Mutating a minibinder against a bacterial L,D-transpeptidase

Target, a bacterial L,D-TPase catalytic domain-containing protein: MNLTRRFAIFGALGALLAACAGKPARFLTYDGPEVTRVQVFKGQRILQLLHNNQLLRQYDMEMGFAPEGHKVVEGDGRTPEGAYRINRRNPNSRFHLSLGISYPNARDIAVARAMGKSPGGDIFIHGTPEMYIGQPDWTWGCIAVTNAEIEEIYAMVRDGTPIFIYP

Starting binder, 82 residues: SEEEIIKKKAEKLMKILKEDKPIKRNFLIMVADYLYEPGEESESFELLKEFLNFNGIDVSDFDGDDMDFFVEDALKLIKENQ

Modelled complex:
């Protein structure tokens, strides 16, 4: 292999790695109606932002690779069901931007402990890396939307906002 | 009486739950969360209140005892209507 072909190979590899890094997140401002709750419908694969009973936004979403049932243990690939709060933000997420939910609650912990296992945690609403675009239910329990969509959600939803996750 | 008012709210909830299986399932999950760590200081109590209010069941002024009576009445009605 001559030197010129080696440089071309390294150049092509470098370009591939740069393409996988993705774009920097945009931090939008929002001055519309307050989002008073988030609703997720797992069966329909939708996520909604509401002001009281007024629908502000609706997104398609993907979830954990085991799409049926409430999450019970770490690694089960299930997305939680029930009621939680948005309680964390990650502006430096490897998934573009992330909003964390308060899974596990006290009962989630107790159920997992009765099985001698961890309930897991770190359940987020986040963006989608380019390699997963078009793949259904690709997460380990998190709720994935597009990178443009998580930019809107991140700007619109405050910590403390309730999230209701329906089967 | 206060008990009658609470029972009427539970009956109103039943009308909603008969028409919407996802809401019913989520209500039962939240009740299970509440019963595991009951009392008006728990996060499960506050989330259950918010859920009920959003669905048109006004429980804004419920304390922990009110919620306990309501949940008992609602679960009884759900069992009777299976």
């Amino acid at each position: 292999m001559n030197l010129t072909r080696r440089f071309a190979i390294f150049g092509a590899l470098g370009a591939l790695l740069a393409a996988c890094a993705g774009k920097p997140a945009r931090f939008l401002t929002y001055d519309g109606p307050e989002v008073t709750r988030v609703q997720v419908f797992k069966g329909q694969r939708i996520l909604q932002l509401l002001h009281n009973n007024q629908l502000l936004r609706q997104y398609d979403m993907e979830m954990g690779f085991a799409p049926e049932g409430h999450k019970v243990v770490e690694g089960d690939g299930r997305t939680p069901e029930g009621a939680y709060r948005i309680n964390r933000r990650n502006p430096n997420s490897r998934f573009h931007l992330s909003l964390g939910i308060s899974y596990p609650n006290a009962r989630d912990i107790a159920v997992a402990r009765a099985m001698g296992k961890s309930p897991g945690g770190d359940i987020f609403i986040h963006g989608t890396p380019e390699m997963y675009i078009g793949q259904p239910d690709w997460t380990w329990g998190c709720i994935a939307v597009t990178n443009a969509e998580i930019e809107e959600i991140y700007a619109m939803v405050r910590d403390g906002t309730p999230i209701f996750i329906y089967p | 009486s206060e008990e009658e008012i609470i029972k009427k709210k539970a009956e109103k909830l039943m009308k909603i739950l008969k028409e919407d299986k996802p809401i019913k399932r989520n209500f039962l999950i939240m009740v299970a969360d509440y019963l595991y760590e009951p009392g008006e200081e728990s996060e499960s109590f506050e989330l259950l209140k918010e859920f009920l209010n959003f669905n048109g069941i006004d429980v804004s002024d419920f304390d922990g005892d009110d919620m306990d009576f309501f949940v008992e009445d609602a679960l009884k009605l759900i069992k009777e209507n299976q």

The target site spans strand residues T36, R37, G82 to R85, P162 and F164 to Y166, helical residues A106, R107 and A110, and loop residues including E81, N105 and P167. The binder faced it with helices 2 and 3, and all mutations were made in the binder. Every structure and binding effect here was computed, not measured in a laboratory.

The first candidate was E50M, in helix 3, and predicted binding went down. Glutamate had formed a salt bridge with the target's R85, whereas methionine rested against target P162. The nonpolar contact apparently did not repay the lost charge pairing.

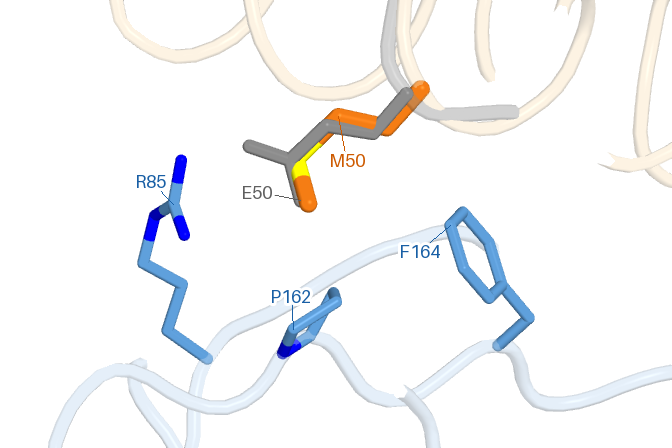
E50M with target R85, P162 and F164, showing the old side chain in gray, the new in orange and target residues in blue. These views use one predicted model apiece and draw its polar contacts as dashes; the text follows the consensus of the predictions, so the two can differ.

D33A, in helix 2, was predicted to reduce affinity sharply compared with the best design so far. Aspartate had hydrogen-bonded to target N105 and paired with R107, despite the like charge of target D108 nearby. Alanine can do neither, and the variant could not be placed reliably on the target, suggesting that this carboxylate was an anchor.

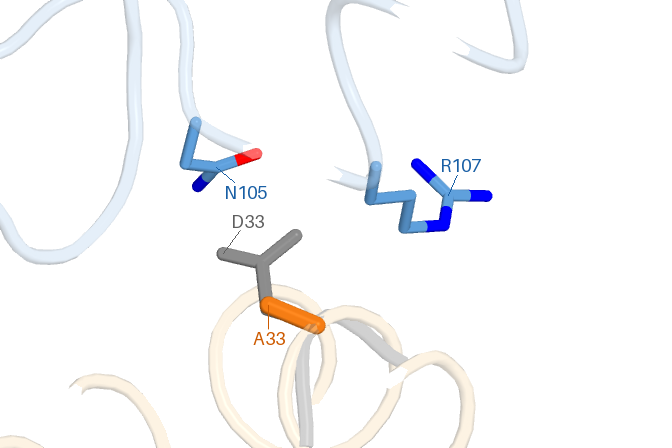
D33A with target N105 and R107.

With I23T/E46Q present, the binder's modelled hold on the target loosened. Position 23 in helix 2 only grazed target Y166, and position 46 in helix 3 only grazed target R85, both before and after. These contacts did not explain the loss.

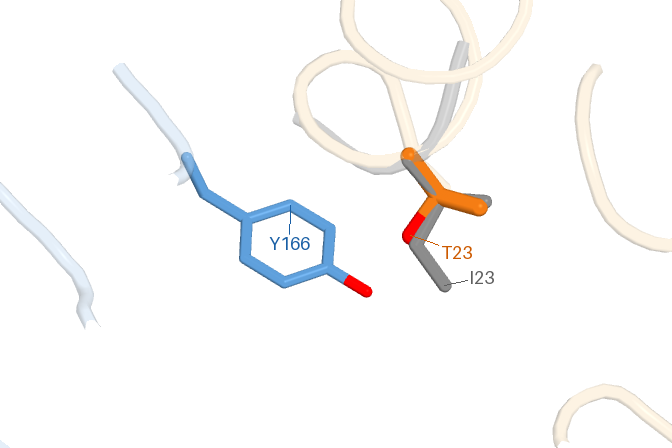
I23T with target Y166.

Y36Q, in helix 2, was likely a setback for predicted binding. Tyrosine had lain across the target's A106, R107 and A110. Glutamine no longer reached A110, although the binder's E37 picked up A106. A broad ring probably covers this helical patch better than a flexible polar chain.

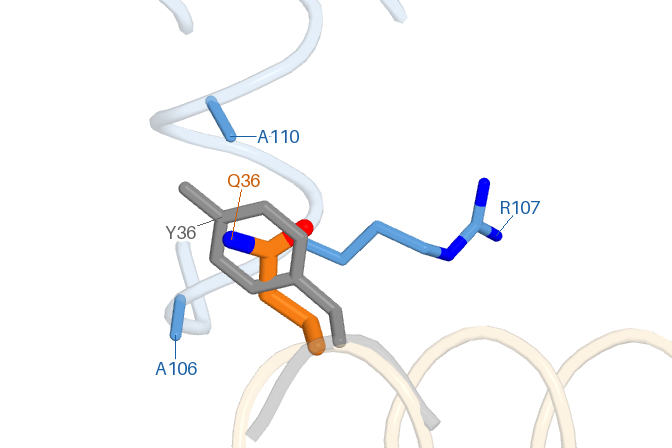
Y36Q with target A106, R107 and A110.

Against the best design so far, the A32I/F51L variant lost heavily on predicted affinity. Isoleucine in helix 2 touched target R107 as alanine had, while leucine in helix 3 kept target F164 but lost Y166. Crowding at 32 or reduced aromatic packing at 51 could have been responsible, and the pair did not separate them.

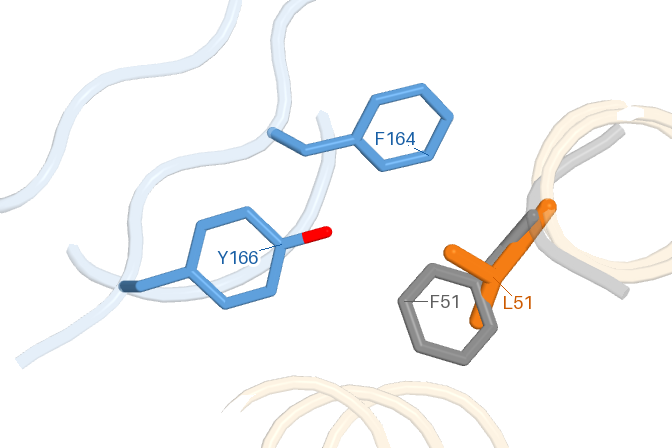
F51L with target F164 and Y166.

With I29M/L47M, computed binding went down steeply. Position 29 in helix 2 left target E81 for H70. Position 47 in helix 3 kept target A83, Y84 and R85 and added P162 and F164. Wider contact did not mean a better fit, perhaps because flexible methionines hold their shape less well than branched side chains.

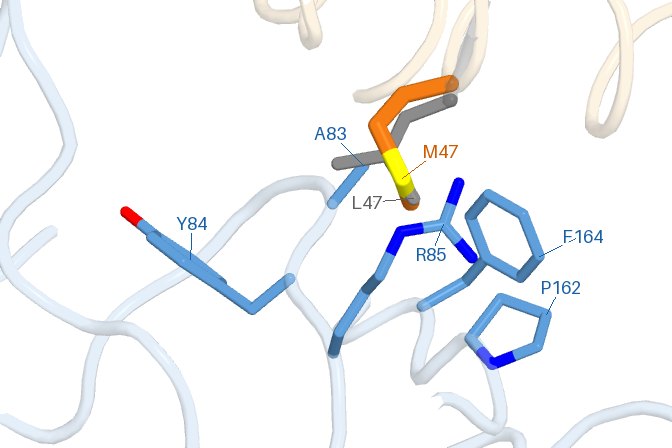
L47M with target A83, Y84, R85, P162 and F164.

A32K/E50N was predicted to reduce affinity greatly. No dependable bound arrangement emerged, so the new contacts were unknown. Lysine put a positive charge where alanine had met target R107, and asparagine removed the charge that had paired with target R85. Either could plausibly have hurt.

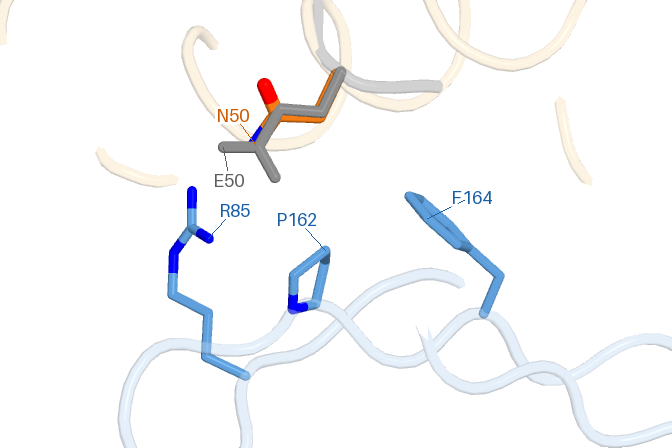
E50N with target R85, P162 and F164, the variant superimposed on the earlier design's pose.

With A32N alone, the predicted hold loosened. Asparagine still touched target R107, so no lost contact accounted for the result. Every larger residue tried here belonged to a candidate predicted to be weaker, which suggested limited room, though only this candidate isolated the position.

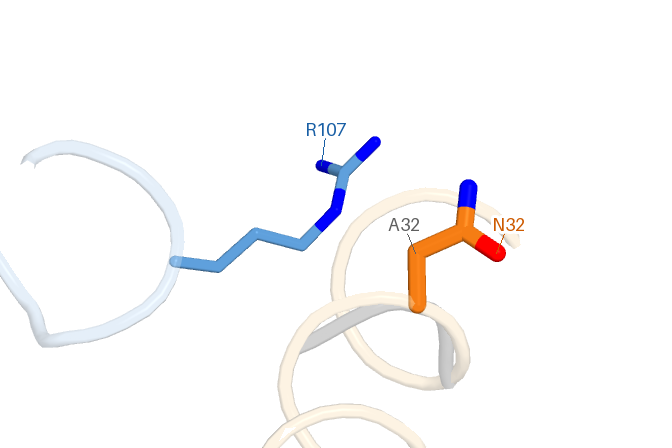
A32N with target R107.

E43Y, in helix 3, was likely a major setback in modelled affinity. Tyrosine still leaned on target R85 but could not reproduce glutamate's salt bridge, and the binder's P22 slipped away from target Y166. The arginine seemed to need an opposite charge here as well as a surface to lie against.

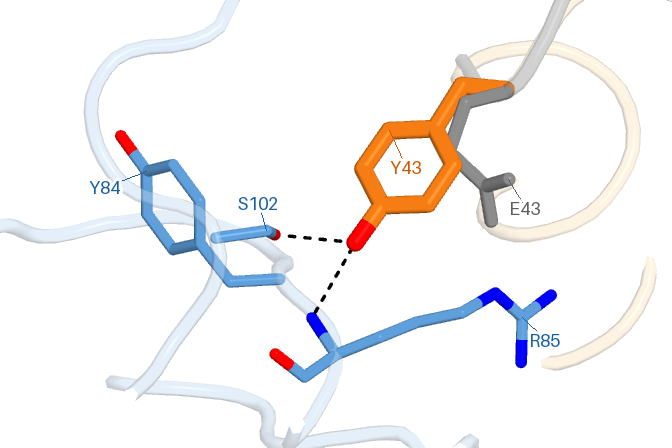
E43Y with target Y84, R85 and S102.

The F51W variant won on predicted affinity and became the best design so far. Tryptophan retained the contact with target F164 and formed a hydrogen bond to Y166, while binder I23 replaced P22 against that tyrosine. The larger ring, with an NH that phenylalanine lacks, may have suited these aromatic neighbours better in this background.

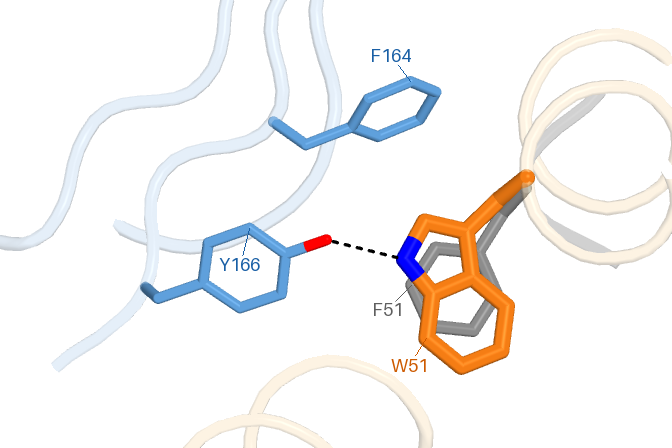
F51W with target F164 and Y166.

When E50Q was added to the W51 design, predicted binding stayed put, and the mutation was not kept. A hydrogen bond to target R85 replaced the salt bridge, and binder F54 gained contact with target N52. Set beside the methionine result, this suggested that a polar group able to reach R85 could suffice at 50 without a charge.

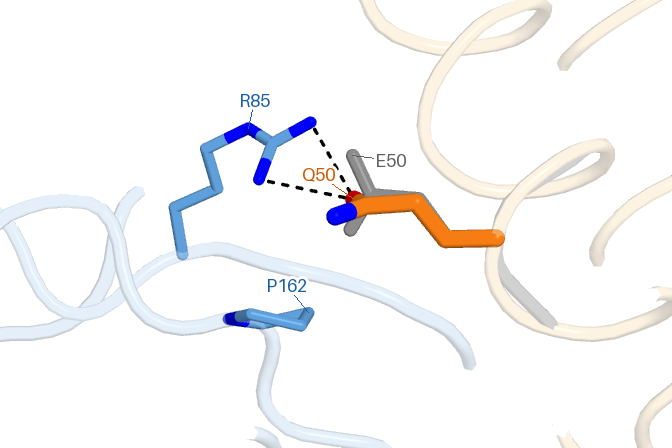
E50Q with target R85 and P162.

N26L/M30I, both in helix 2, was predicted to enhance affinity and was carried forward alongside W51. In the W51 design, N26 had touched target G82 and Y166, without the starting design's hydrogen bond to the backbone of target I165. Leucine kept the same partners. Isoleucine at 30 kept target A83 but gave up F164, and binder I23 left Y166. Branched nonpolar side chains may have suited this largely nonpolar surface, but neither mutation could be credited alone.

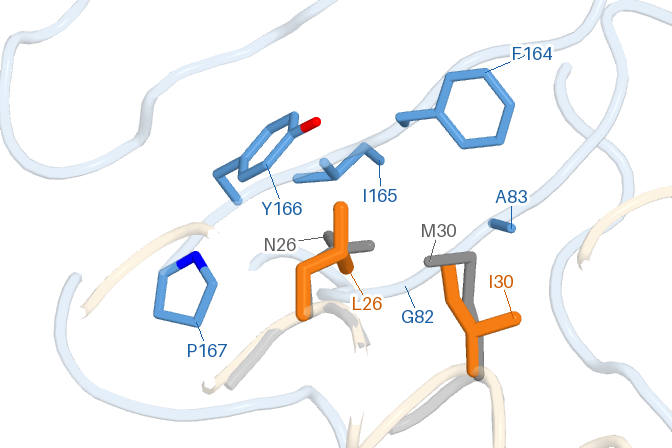
N26L/M30I with target G82, A83, F164, I165, Y166 and P167.

With the reversion W51F in this new background, the modelled grip held, and W51 stayed. Phenylalanine kept target F164 but lost the hydrogen bond to Y166. Meanwhile the binder's L26 and I30 reached F164, and its I29 reached target P167. This repacking may have compensated, making tryptophan's earlier advantage dependent on its neighbours.

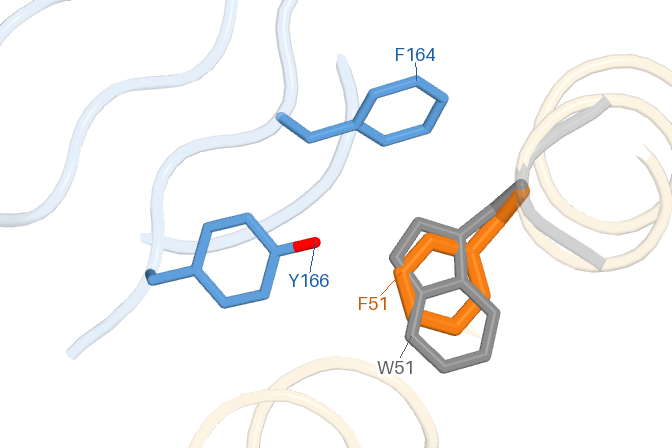
W51F with target F164 and Y166.

P22Q/Y36F, both in helix 2, was likely a wash for predicted binding and was set aside. Proline had only skimmed target Y166 and P167. Glutamine lay against target F41 and Y166 and hydrogen-bonded to the P167 backbone, and binder I29 also met P167. Phenylalanine covered target A106, R107 and A110 just as tyrosine had, suggesting that the ring mattered more than its hydroxyl.

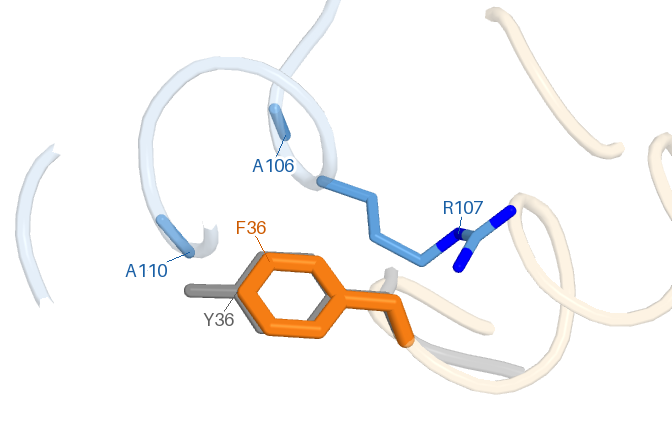
Y36F with target A106, R107 and A110.

The M14L/W51F variant tied with the best design so far on predicted affinity and was not adopted. Position 14, in helix 1, made no lasting target contact as either residue. F51 again lost the bond to target Y166, with the same repacking of binder L26, I29 and I30. The match with W51F alone implied that M14L did little.

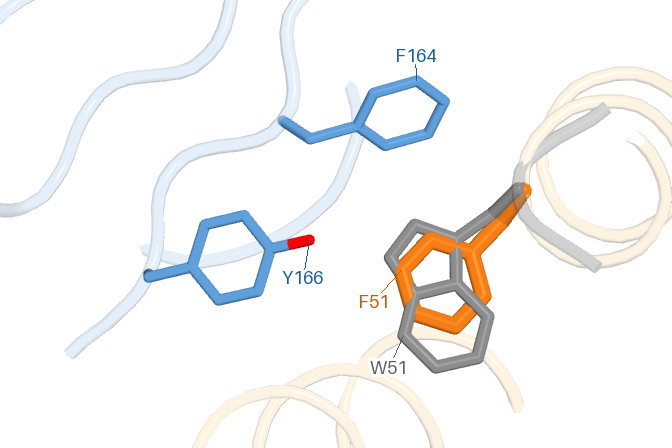
W51F with target F164 and Y166.

With P22Q/R25K in helix 2, computed binding stayed about level, and neither mutation was kept. Q22 again met target F41, Y166 and the P167 backbone, and also hydrogen-bonded to target Q44. Lysine touched target P167 as arginine had, joined by binder I29. The added bonds brought no net gain, possibly because polar groups at an exposed edge are equally well satisfied by water.

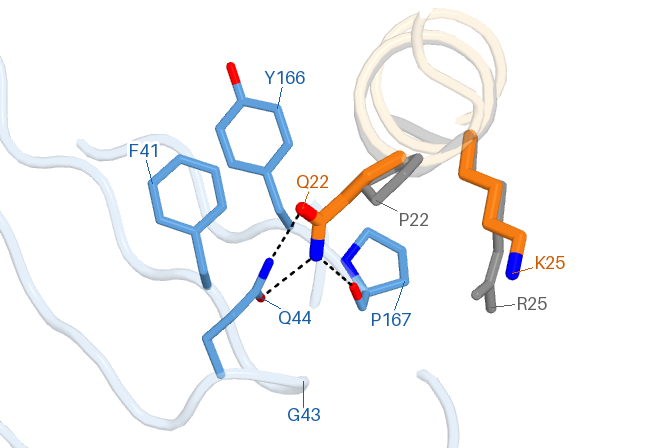
P22Q/R25K with target F41, G43, Q44, Y166 and P167.

The best design overall carried N26L/M30I/F51W. It was predicted to bind far better than the starting design, and its interface was modelled with confidence.

Final sequence: SEEEIIKKKAEKLMKILKEDKPIKRLFLIIVADYLYEPGEESESFELLKEWLNFNGIDVSDFDGDDMDFFVEDALKLIKENQ

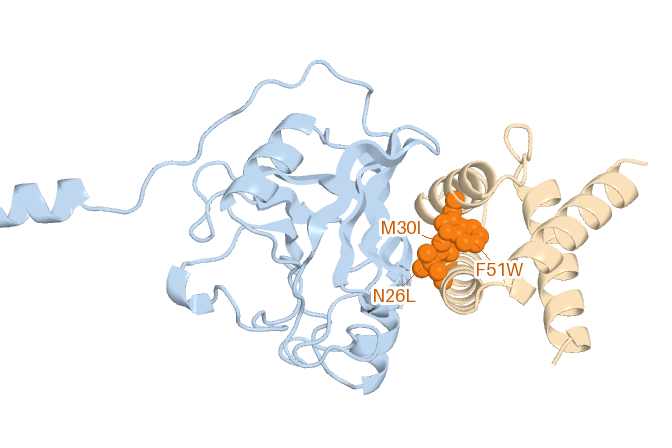
The final complex, with the target in pale blue, the binder in pale orange and side chains that differ from the start as orange spheres.

For this target, the predictions favor a nonpolar centre flanked by acidic anchors. Binder D33 should keep its carboxylate for target N105 and R107, and binder E43 its charge for target R85. Position 50 needs a polar partner for that same arginine, with glutamate or glutamine serving. In the centre, the models favor L26 and I30 together over target G82, A83 and Y166, and an aromatic at 51 against target F164. Tryptophan or phenylalanine did equally well there once L26 and I30 were present. Position 36 suits an aromatic ring across target A106, R107 and A110, and position 32 seems best left as alanine.

Binder I29 and L47 are worth retaining, although they were only changed together. Binder F54 lay against target T36, R37 and F164 but was never varied, while binder positions 14, 22 and 25 appeared tolerant of the substitutions tried. The predictions argue against removing the charge at 33 or 43, placing methionine at 50 or at both 29 and 47, enlarging 32, or losing the ring at 36. They also caution against assuming that extra contacts will raise predicted affinity.